# Side-chain replacements in a minibinder against a PadR protein

The target is the transcription regulator PadR N-terminal domain-containing protein from Eubacteriales.

Target sequence: MDREILKGSLEIILLSLLKNKPMYGYEISKTIKNLTENELTIGEGTLYPALKRLEERQLIENYFVELETSKKKRKYYKITEKGLTELNLKLMDFSLITNLIKNC

Starting binder sequence: SEEEEVREVARELKGLGFEEAAEAFEVAYSLVREEGGNMEAMREVIRLARRLKDLNRREQLRAAEEIKRIAERENLEAVEEFVFVLLAQIRQ

This is the structural model for those sequences.
């Protein structure tokens, strides 16, 4: 995938995934790979800076879940109400751009 | 014991500032053992993780990439998660 297109779309992708359910970081990466049939792989060096930016803007938040068998914790991310609002605005803009392109 | 070694490695990882990786490491060990994964491969991962405290940043990246190769080769999903987090923390 083109680097600039991915850079511009990554936040929409992350918010869209987290709208469906909370996820941990590796789960997000694996889900993207699966949904795109291995055509798109988001590495940790791209994913975590993007998650951090979304957290800093209060569009997502993290929490810890204790695993039953080991009492160890796993860090999950979930979308906030502000994040849902931002996602809807971004999807409207994305749809506008794609409709423009189709009619050129 | 092996469990005590794993806890010691986790403490060493925390001492390096890799707290999230330390948690993921202990989870990975527990899951590989409980799910009947390749324990010889897991022991190699433990040996590599233990060396991180003695390595500079570039060498740590190389060791982490080797852990990644082991996890992918042996289909150790929990170790793949560990190394995903570890690489992120090393690069910070």
């Amino acid at each position: 995938m083109d680097r600039e297109i991915l850079k511009g779309s990554l936040e929409i992708i992350l918010l869209s995934l987290l709208k469906n359910k909370p996820m941990y970081g590796y789960e997000i990466s694996k889900t993207i790979k699966n949904l795109t049939e291995n055509e798109l792989t988001i590495g940790e060096g791209t994913l975590y800076p993007a998650l951090k930016r979304l957290e800093e803007r209060q569009l997502i938040e993290n929490y810890f879940v204790e695993l039953e068998t080991s009492k160890k914790k796993r860090k999950y991310y979930k979308i906030t109400e502000k994040g849902l609002t931002e996602l809807n605005l971004k999807l409207m803009d994305f749809s506008l751009i794609t409709n423009l392109i189709k009619n050129c | 014991s092996e469990e005590e070694e794993v806890r010691e490695v986790a403490r060493e990882l925390k001492g390096l500032g890799f707290e999230e990786a330390a948690e993921a490491f202990e989870v990975a060990y527990s899951l590989v053992r409980e799910e009947g994964g390749n324990m010889e491969a897991m022991r190699e991962v433990i040996r590599l993780a233990r060396r991180l405290k003695d390595l500079n940043r570039r060498e740590q990246l190389r060791a982490a990439e080797e852990i990644k190769r082991i996890a992918e080769r042996e289909n150790l999903e929990a170790v793949e998660e560990f190394v995903f987090v570890l690489l992120a923390q090393i690069r910070q």

All structures and binding outcomes here are computed predictions, not laboratory measurements.

## Binder helix 2

Problem: Binder Glu23 only grazes target Lys72 and Lys73. Does E23D weaken the interaction?

Solution: No, the predicted interaction tightens greatly. Asp23 rests against target Lys72 and hydrogen-bonds to the backbone of Lys73. The shorter side chain probably holds its carboxylate at a better distance for that bond. This candidate becomes the running best.

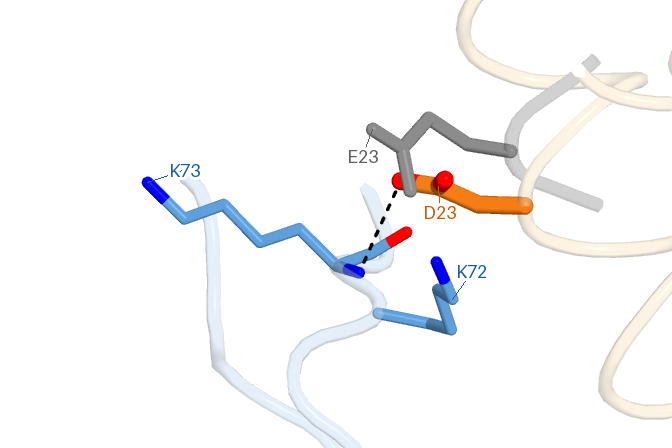
E23D beside target Lys72 and Lys73, with the old side chain gray, the new one orange and target residues blue. Dashes in these pictures mark polar contacts in a single prediction; only those that persist from model to model count as bonds in the text.

Problem: Binder Leu31 makes no lasting contact with the target. Predict the consequence of L31E for target engagement.

Solution: Engagement is predicted to strengthen. Glu31 has no steady partner either, so contacts do not explain the gain, though added negative charge may suit the target's basic stretch from Lys72 to Lys75. L31E joins the running best.

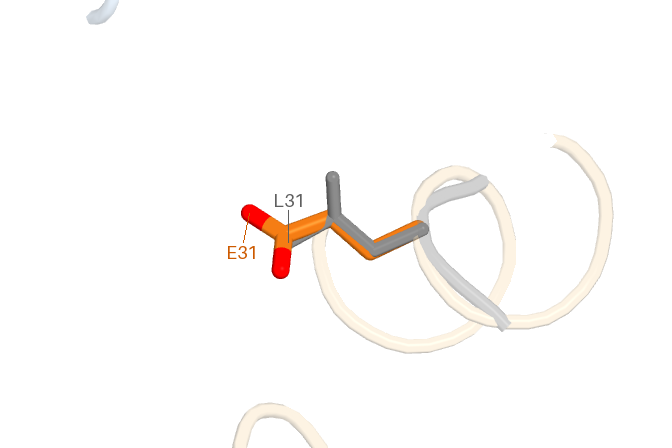
L31E, with no target residue close enough to be drawn.

## Around target Glu44 and Lys72

Problem: In binder helix 5, Glu80 lies against target Tyr26, and Leu87 against target Glu44. How does E80S+L87K affect recognition of the target?

Solution: Predicted recognition improves. Ser80 still touches target Tyr26, while Lys87 keeps the contact with Glu44 and adds a salt bridge. Binder Glu77 also gains a hydrogen bond to target Tyr26. The new charge pair is a plausible cause, but neither replacement is tested alone. Both are carried forward.

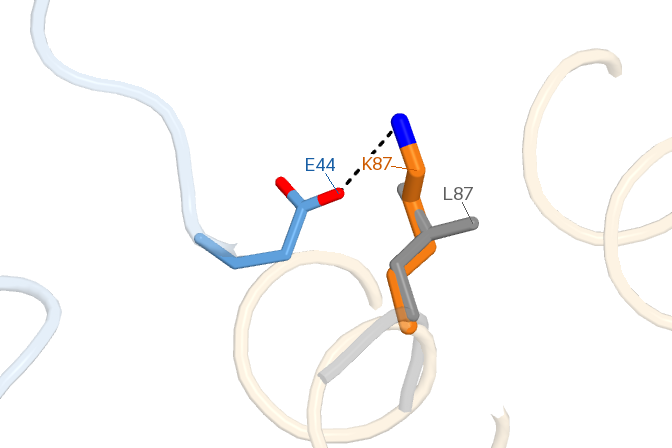
L87K beside target Glu44.

Problem: Binder Asp23 touches target Lys72 and bonds to the Lys73 backbone. Which direction does affinity move with D23E?

Solution: Sharply downward, in the prediction. Glu23 again only brushes those residues. Binder Glu20 also loses its packing against target Lys75, and binder Glu77 its hydrogen bond to Tyr26, although binder Glu31 gains a salt bridge to target Arg74. Since the charge is unchanged, length appears decisive. The running best keeps Asp23.

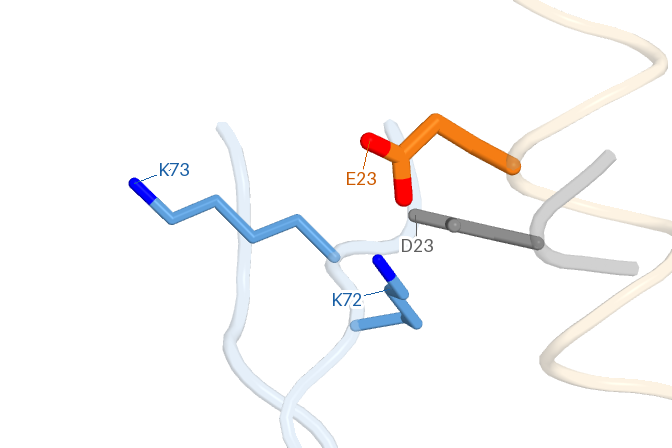
D23E beside target Lys72 and Lys73.

Problem: Binder Arg91 forms a salt bridge with target Glu44. Suppose R91K were introduced. What would happen to binding?

Solution: Little change is expected. Lys91 makes the same bridge, suggesting that either positive side chain serves. The running best retains Arg91.

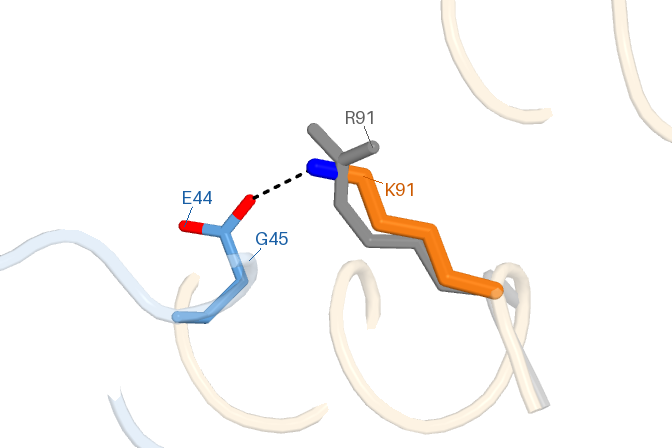
R91K near target Glu44 and Gly45.

## The acidic residues of binder helix 2

Problem: Binder Glu26 lies along target Lys72 and pairs with its charge. Does E26D weaken the interaction?

Solution: Yes, the modelled interaction weakens. Asp26 keeps both the packing and the salt bridge, so the contacts offer no clear explanation. Glutamate's extra reach may allow better geometry. Glu26 stays.

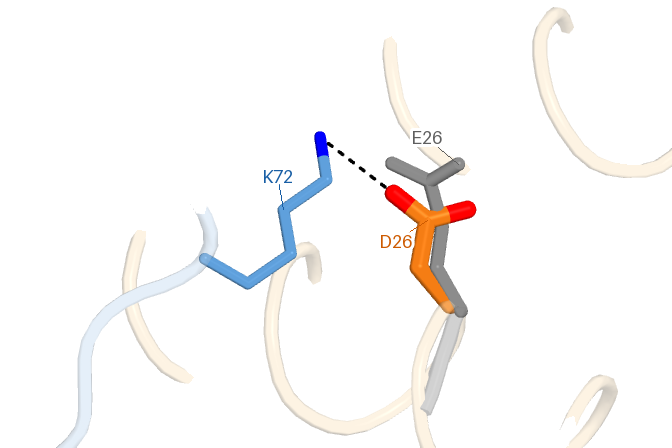
E26D beside target Lys72.

Problem: Binder Glu20 rests on target Phe64 and Lys75 and forms a salt bridge with the latter. Leu52, in binder helix 3, has no regular target contact. Predict the consequence of E20D+L52F for engagement.

Solution: Much weaker engagement is predicted. Asp20 keeps the bridge but loses the packing, and Phe52 finds no steady partner. Binder Asp23 loses its hold on target Lys72 and Lys73, and new contacts elsewhere, including binder Glu31 with target Arg74, do not compensate. Shortening residue 20 may shift helix 2, but Phe52 could also contribute. Neither replacement is kept.

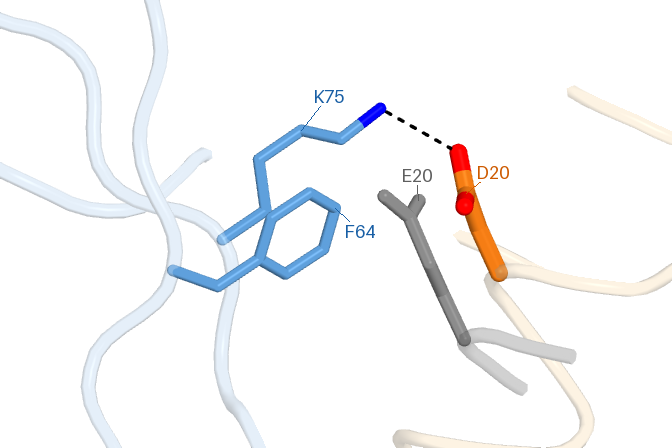
E20D beside target Phe64 and Lys75.

Problem: Binder Glu26 offers target Lys72 both packing and an opposite charge. What effect does E26F have on recognition?

Solution: Predicted recognition suffers. Phe26 leans on target Ser70 and Lys72 but cannot form a salt bridge. Together with E26D, this suggests that both charge and reach matter here. The running best is unchanged.

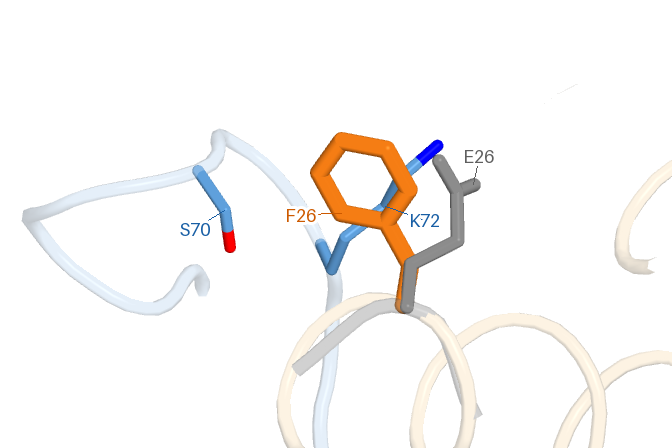
E26F beside target Ser70 and Lys72.

## The target's helices and neighbouring strands

Problem: Binder Asp23 contacts target Lys72 and the Lys73 backbone, while binder Phe84 nestles among target Gly25, Tyr26, Ser29, Gly43, Glu44, Leu47 and Tyr48. Which way does affinity move with D23L+F84Y?

Solution: Computed affinity falls steeply. Leu23 trades the aspartate's contacts for packing against target Phe64. Tyr84 stays in the pocket, hydrogen-bonding to target Ser29 and the backbones of Ile42 and Glu44. Losing the Lys73 bond is a likely cost, as with D23E, but the tyrosine's own effect cannot be separated. Both replacements are dropped.

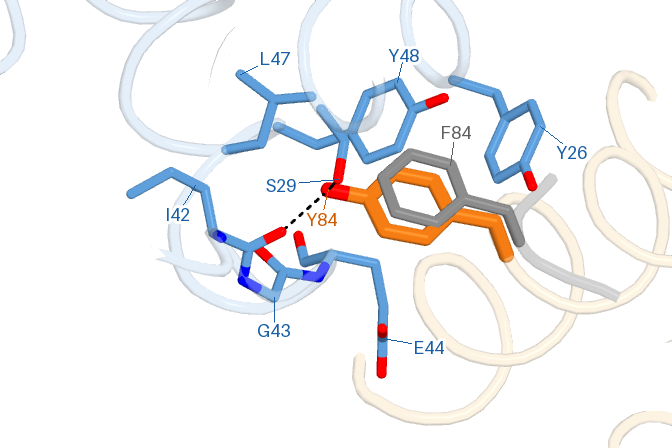
F84Y among target Tyr26, Ser29, Ile42, Gly43, Glu44, Leu47 and Tyr48.

Problem: Binder Glu20 touches target Phe64 and bridges to Lys75. Suppose E20M were introduced. What would happen to binding?

Solution: It is expected to weaken greatly. Met20 still lies against target Lys75, but the salt bridge and the Phe64 contact disappear. A long side chain without the negative charge seems insufficient. Glu20 stays.

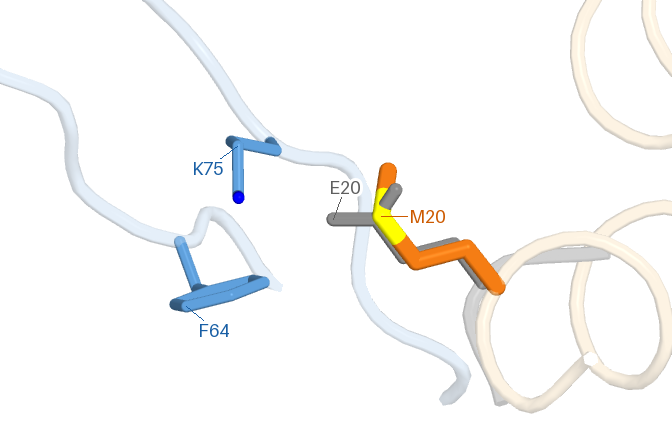
E20M beside target Phe64 and Lys75.

Problem: Binder Glu81 sits against target Tyr24 and Tyr26 and forms a salt bridge with Arg74. Does E81M weaken the interaction?

Solution: Yes, the predicted interaction weakens. Met81 touches all three residues, so its flexible chain apparently fits, and the missing charge pair probably accounts for the loss. Glu81 is retained.

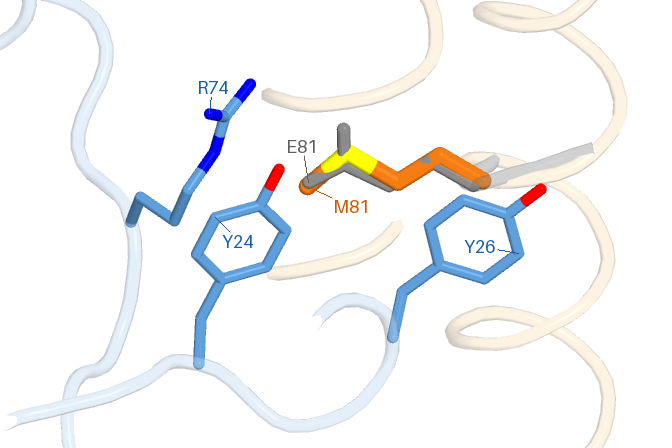
E81M among target Tyr24, Tyr26 and Arg74.

Problem: Binder Glu77 lies against target Tyr26 and Lys30, hydrogen-bonding to the first and pairing with the second's charge. Binder Glu81 contacts target Tyr24, Tyr26 and Arg74. Predict the consequence of E77Y+E81V for engagement.

Solution: Predicted engagement is far weaker. No reliable bound arrangement emerges, so new contacts cannot be assigned. Removing both acids plausibly leaves target Lys30 and Arg74 without partners, though each replacement's share is unknown. Neither is adopted.

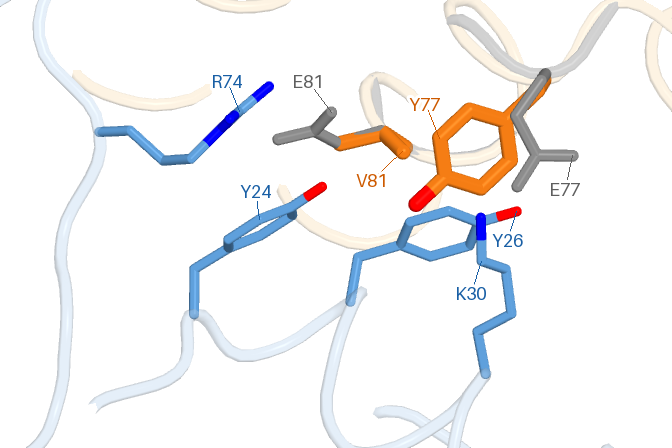
E77Y+E81V laid onto the earlier design's pose, with target Tyr24, Tyr26, Lys30 and Arg74.

Problem: Binder Glu81 pairs with target Arg74 beside Tyr24 and Tyr26. Could you explain the effect of E81R on recognition?

Solution: Recognition is predicted to suffer badly, and the binder's placement becomes uncertain. A longer, positive side chain would probably repel target Arg74 and may crowd the tyrosines. The running best stands.

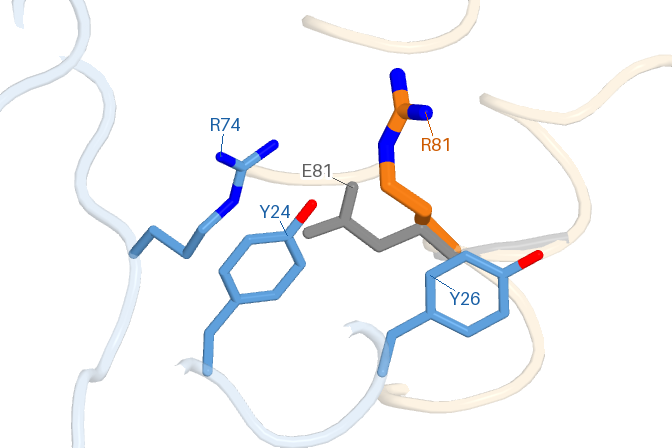
E81R laid onto the earlier design's pose, with target Tyr24, Tyr26 and Arg74.

Problem: Binder Asp23 holds target Lys72 and the Lys73 backbone, and binder Glu77 engages target Tyr26 and Lys30. Which direction does affinity move with D23N+E77Y?

Solution: Far downward, as modelled. Asn23 still touches target Lys72 but lacks the backbone bond. Tyr77 rests on target Tyr26 and Lys30 and hydrogen-bonds to Tyr24, giving up the salt bridge and the Tyr26 hydrogen bond. Either lost carboxylate, or both, could be responsible. The candidate is set aside.

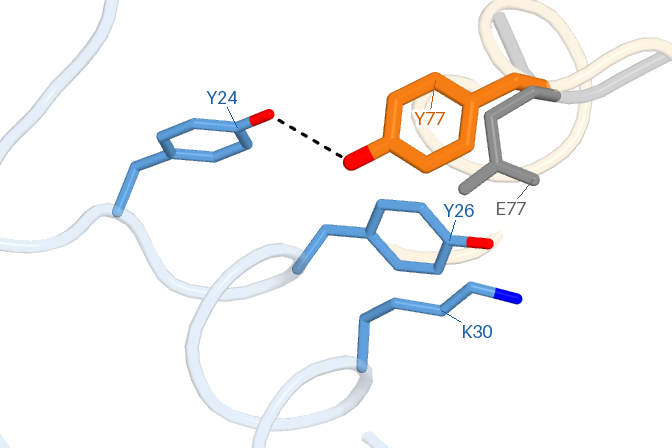
E77Y beside target Tyr24, Tyr26 and Lys30.

Problem: Binder Phe84 fills the pocket whose lining includes target Tyr26, Leu47 and Tyr48. Suppose F84I were introduced. What would happen to binding?

Solution: Predicted binding would weaken severely, leaving no dependable model of the complex. Isoleucine is also hydrophobic, but its smaller, branched shape probably cannot fill the space as the flat ring does. Phe84 stays.

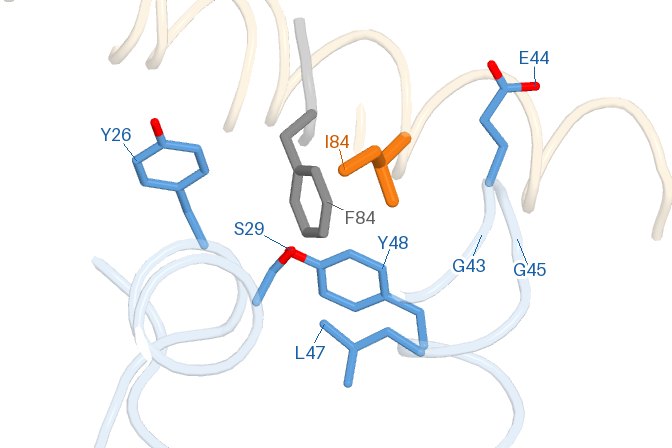
F84I with target Tyr26, Ser29, Gly43, Glu44, Gly45, Leu47 and Tyr48.

Problem: Binder Glu81 tucks against target Tyr24 and Tyr26 while reaching Arg74. Does E81W weaken the interaction?

Solution: Yes, the computed interaction weakens greatly, and the binder cannot be placed with confidence. Tryptophan removes the charge, as methionine does, and its rigid bulk may explain the larger penalty. The running best keeps Glu81.

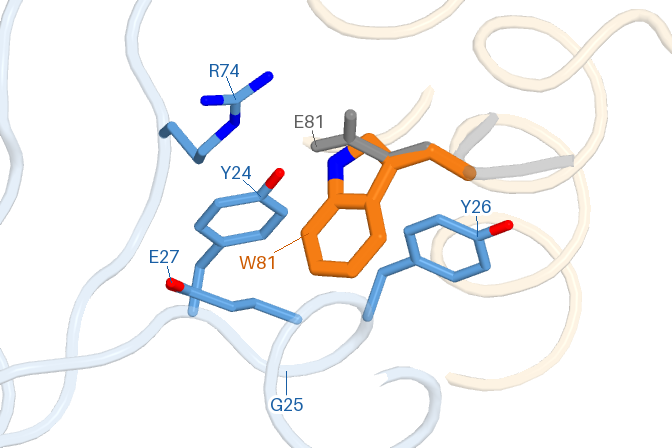
E81W laid onto the earlier design's pose, with target Tyr24, Gly25, Tyr26, Glu27 and Arg74.

## The whole interface

The best design overall carries E23D+L31E+E80S+L87K. It is predicted to bind far better than the start, with a confidently modelled interface.

Final binder sequence: SEEEEVREVARELKGLGFEEAADAFEVAYSEVREEGGNMEAMREVIRLARRLKDLNRREQLRAAEEIKRIAERENLEAVSEFVFVLKAQIRQ

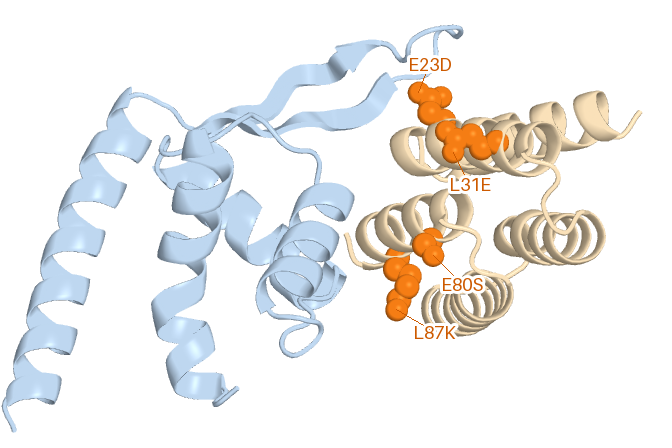
The whole final complex, with the target pale blue, the binder pale orange and side chains that differ from the start as orange spheres.

The predictions favor an acidic binder helix 2 with side-chain lengths matched to their partners: glutamate at 20 for target Phe64 and Lys75, the shorter aspartate at 23 for the target's Lys73 backbone, and glutamate at 26 for target Lys72. Glutamate also beats leucine at 31, without a steady contact.

On binder helix 5, they favor Phe84 in the pocket between the target's helices, with Glu81 facing target Arg74. Glu77 appears to suit target Tyr26 and Lys30, though it is only replaced alongside other residues. Ser80 and Lys87 help as a pair, and target Glu44 is well matched by Lys87 together with arginine or lysine at 91.

The changes to avoid are neutralizing or resizing the contacting acids of helix 2, putting a hydrophobic or positive residue at 81, and exchanging the ring at 84 for isoleucine.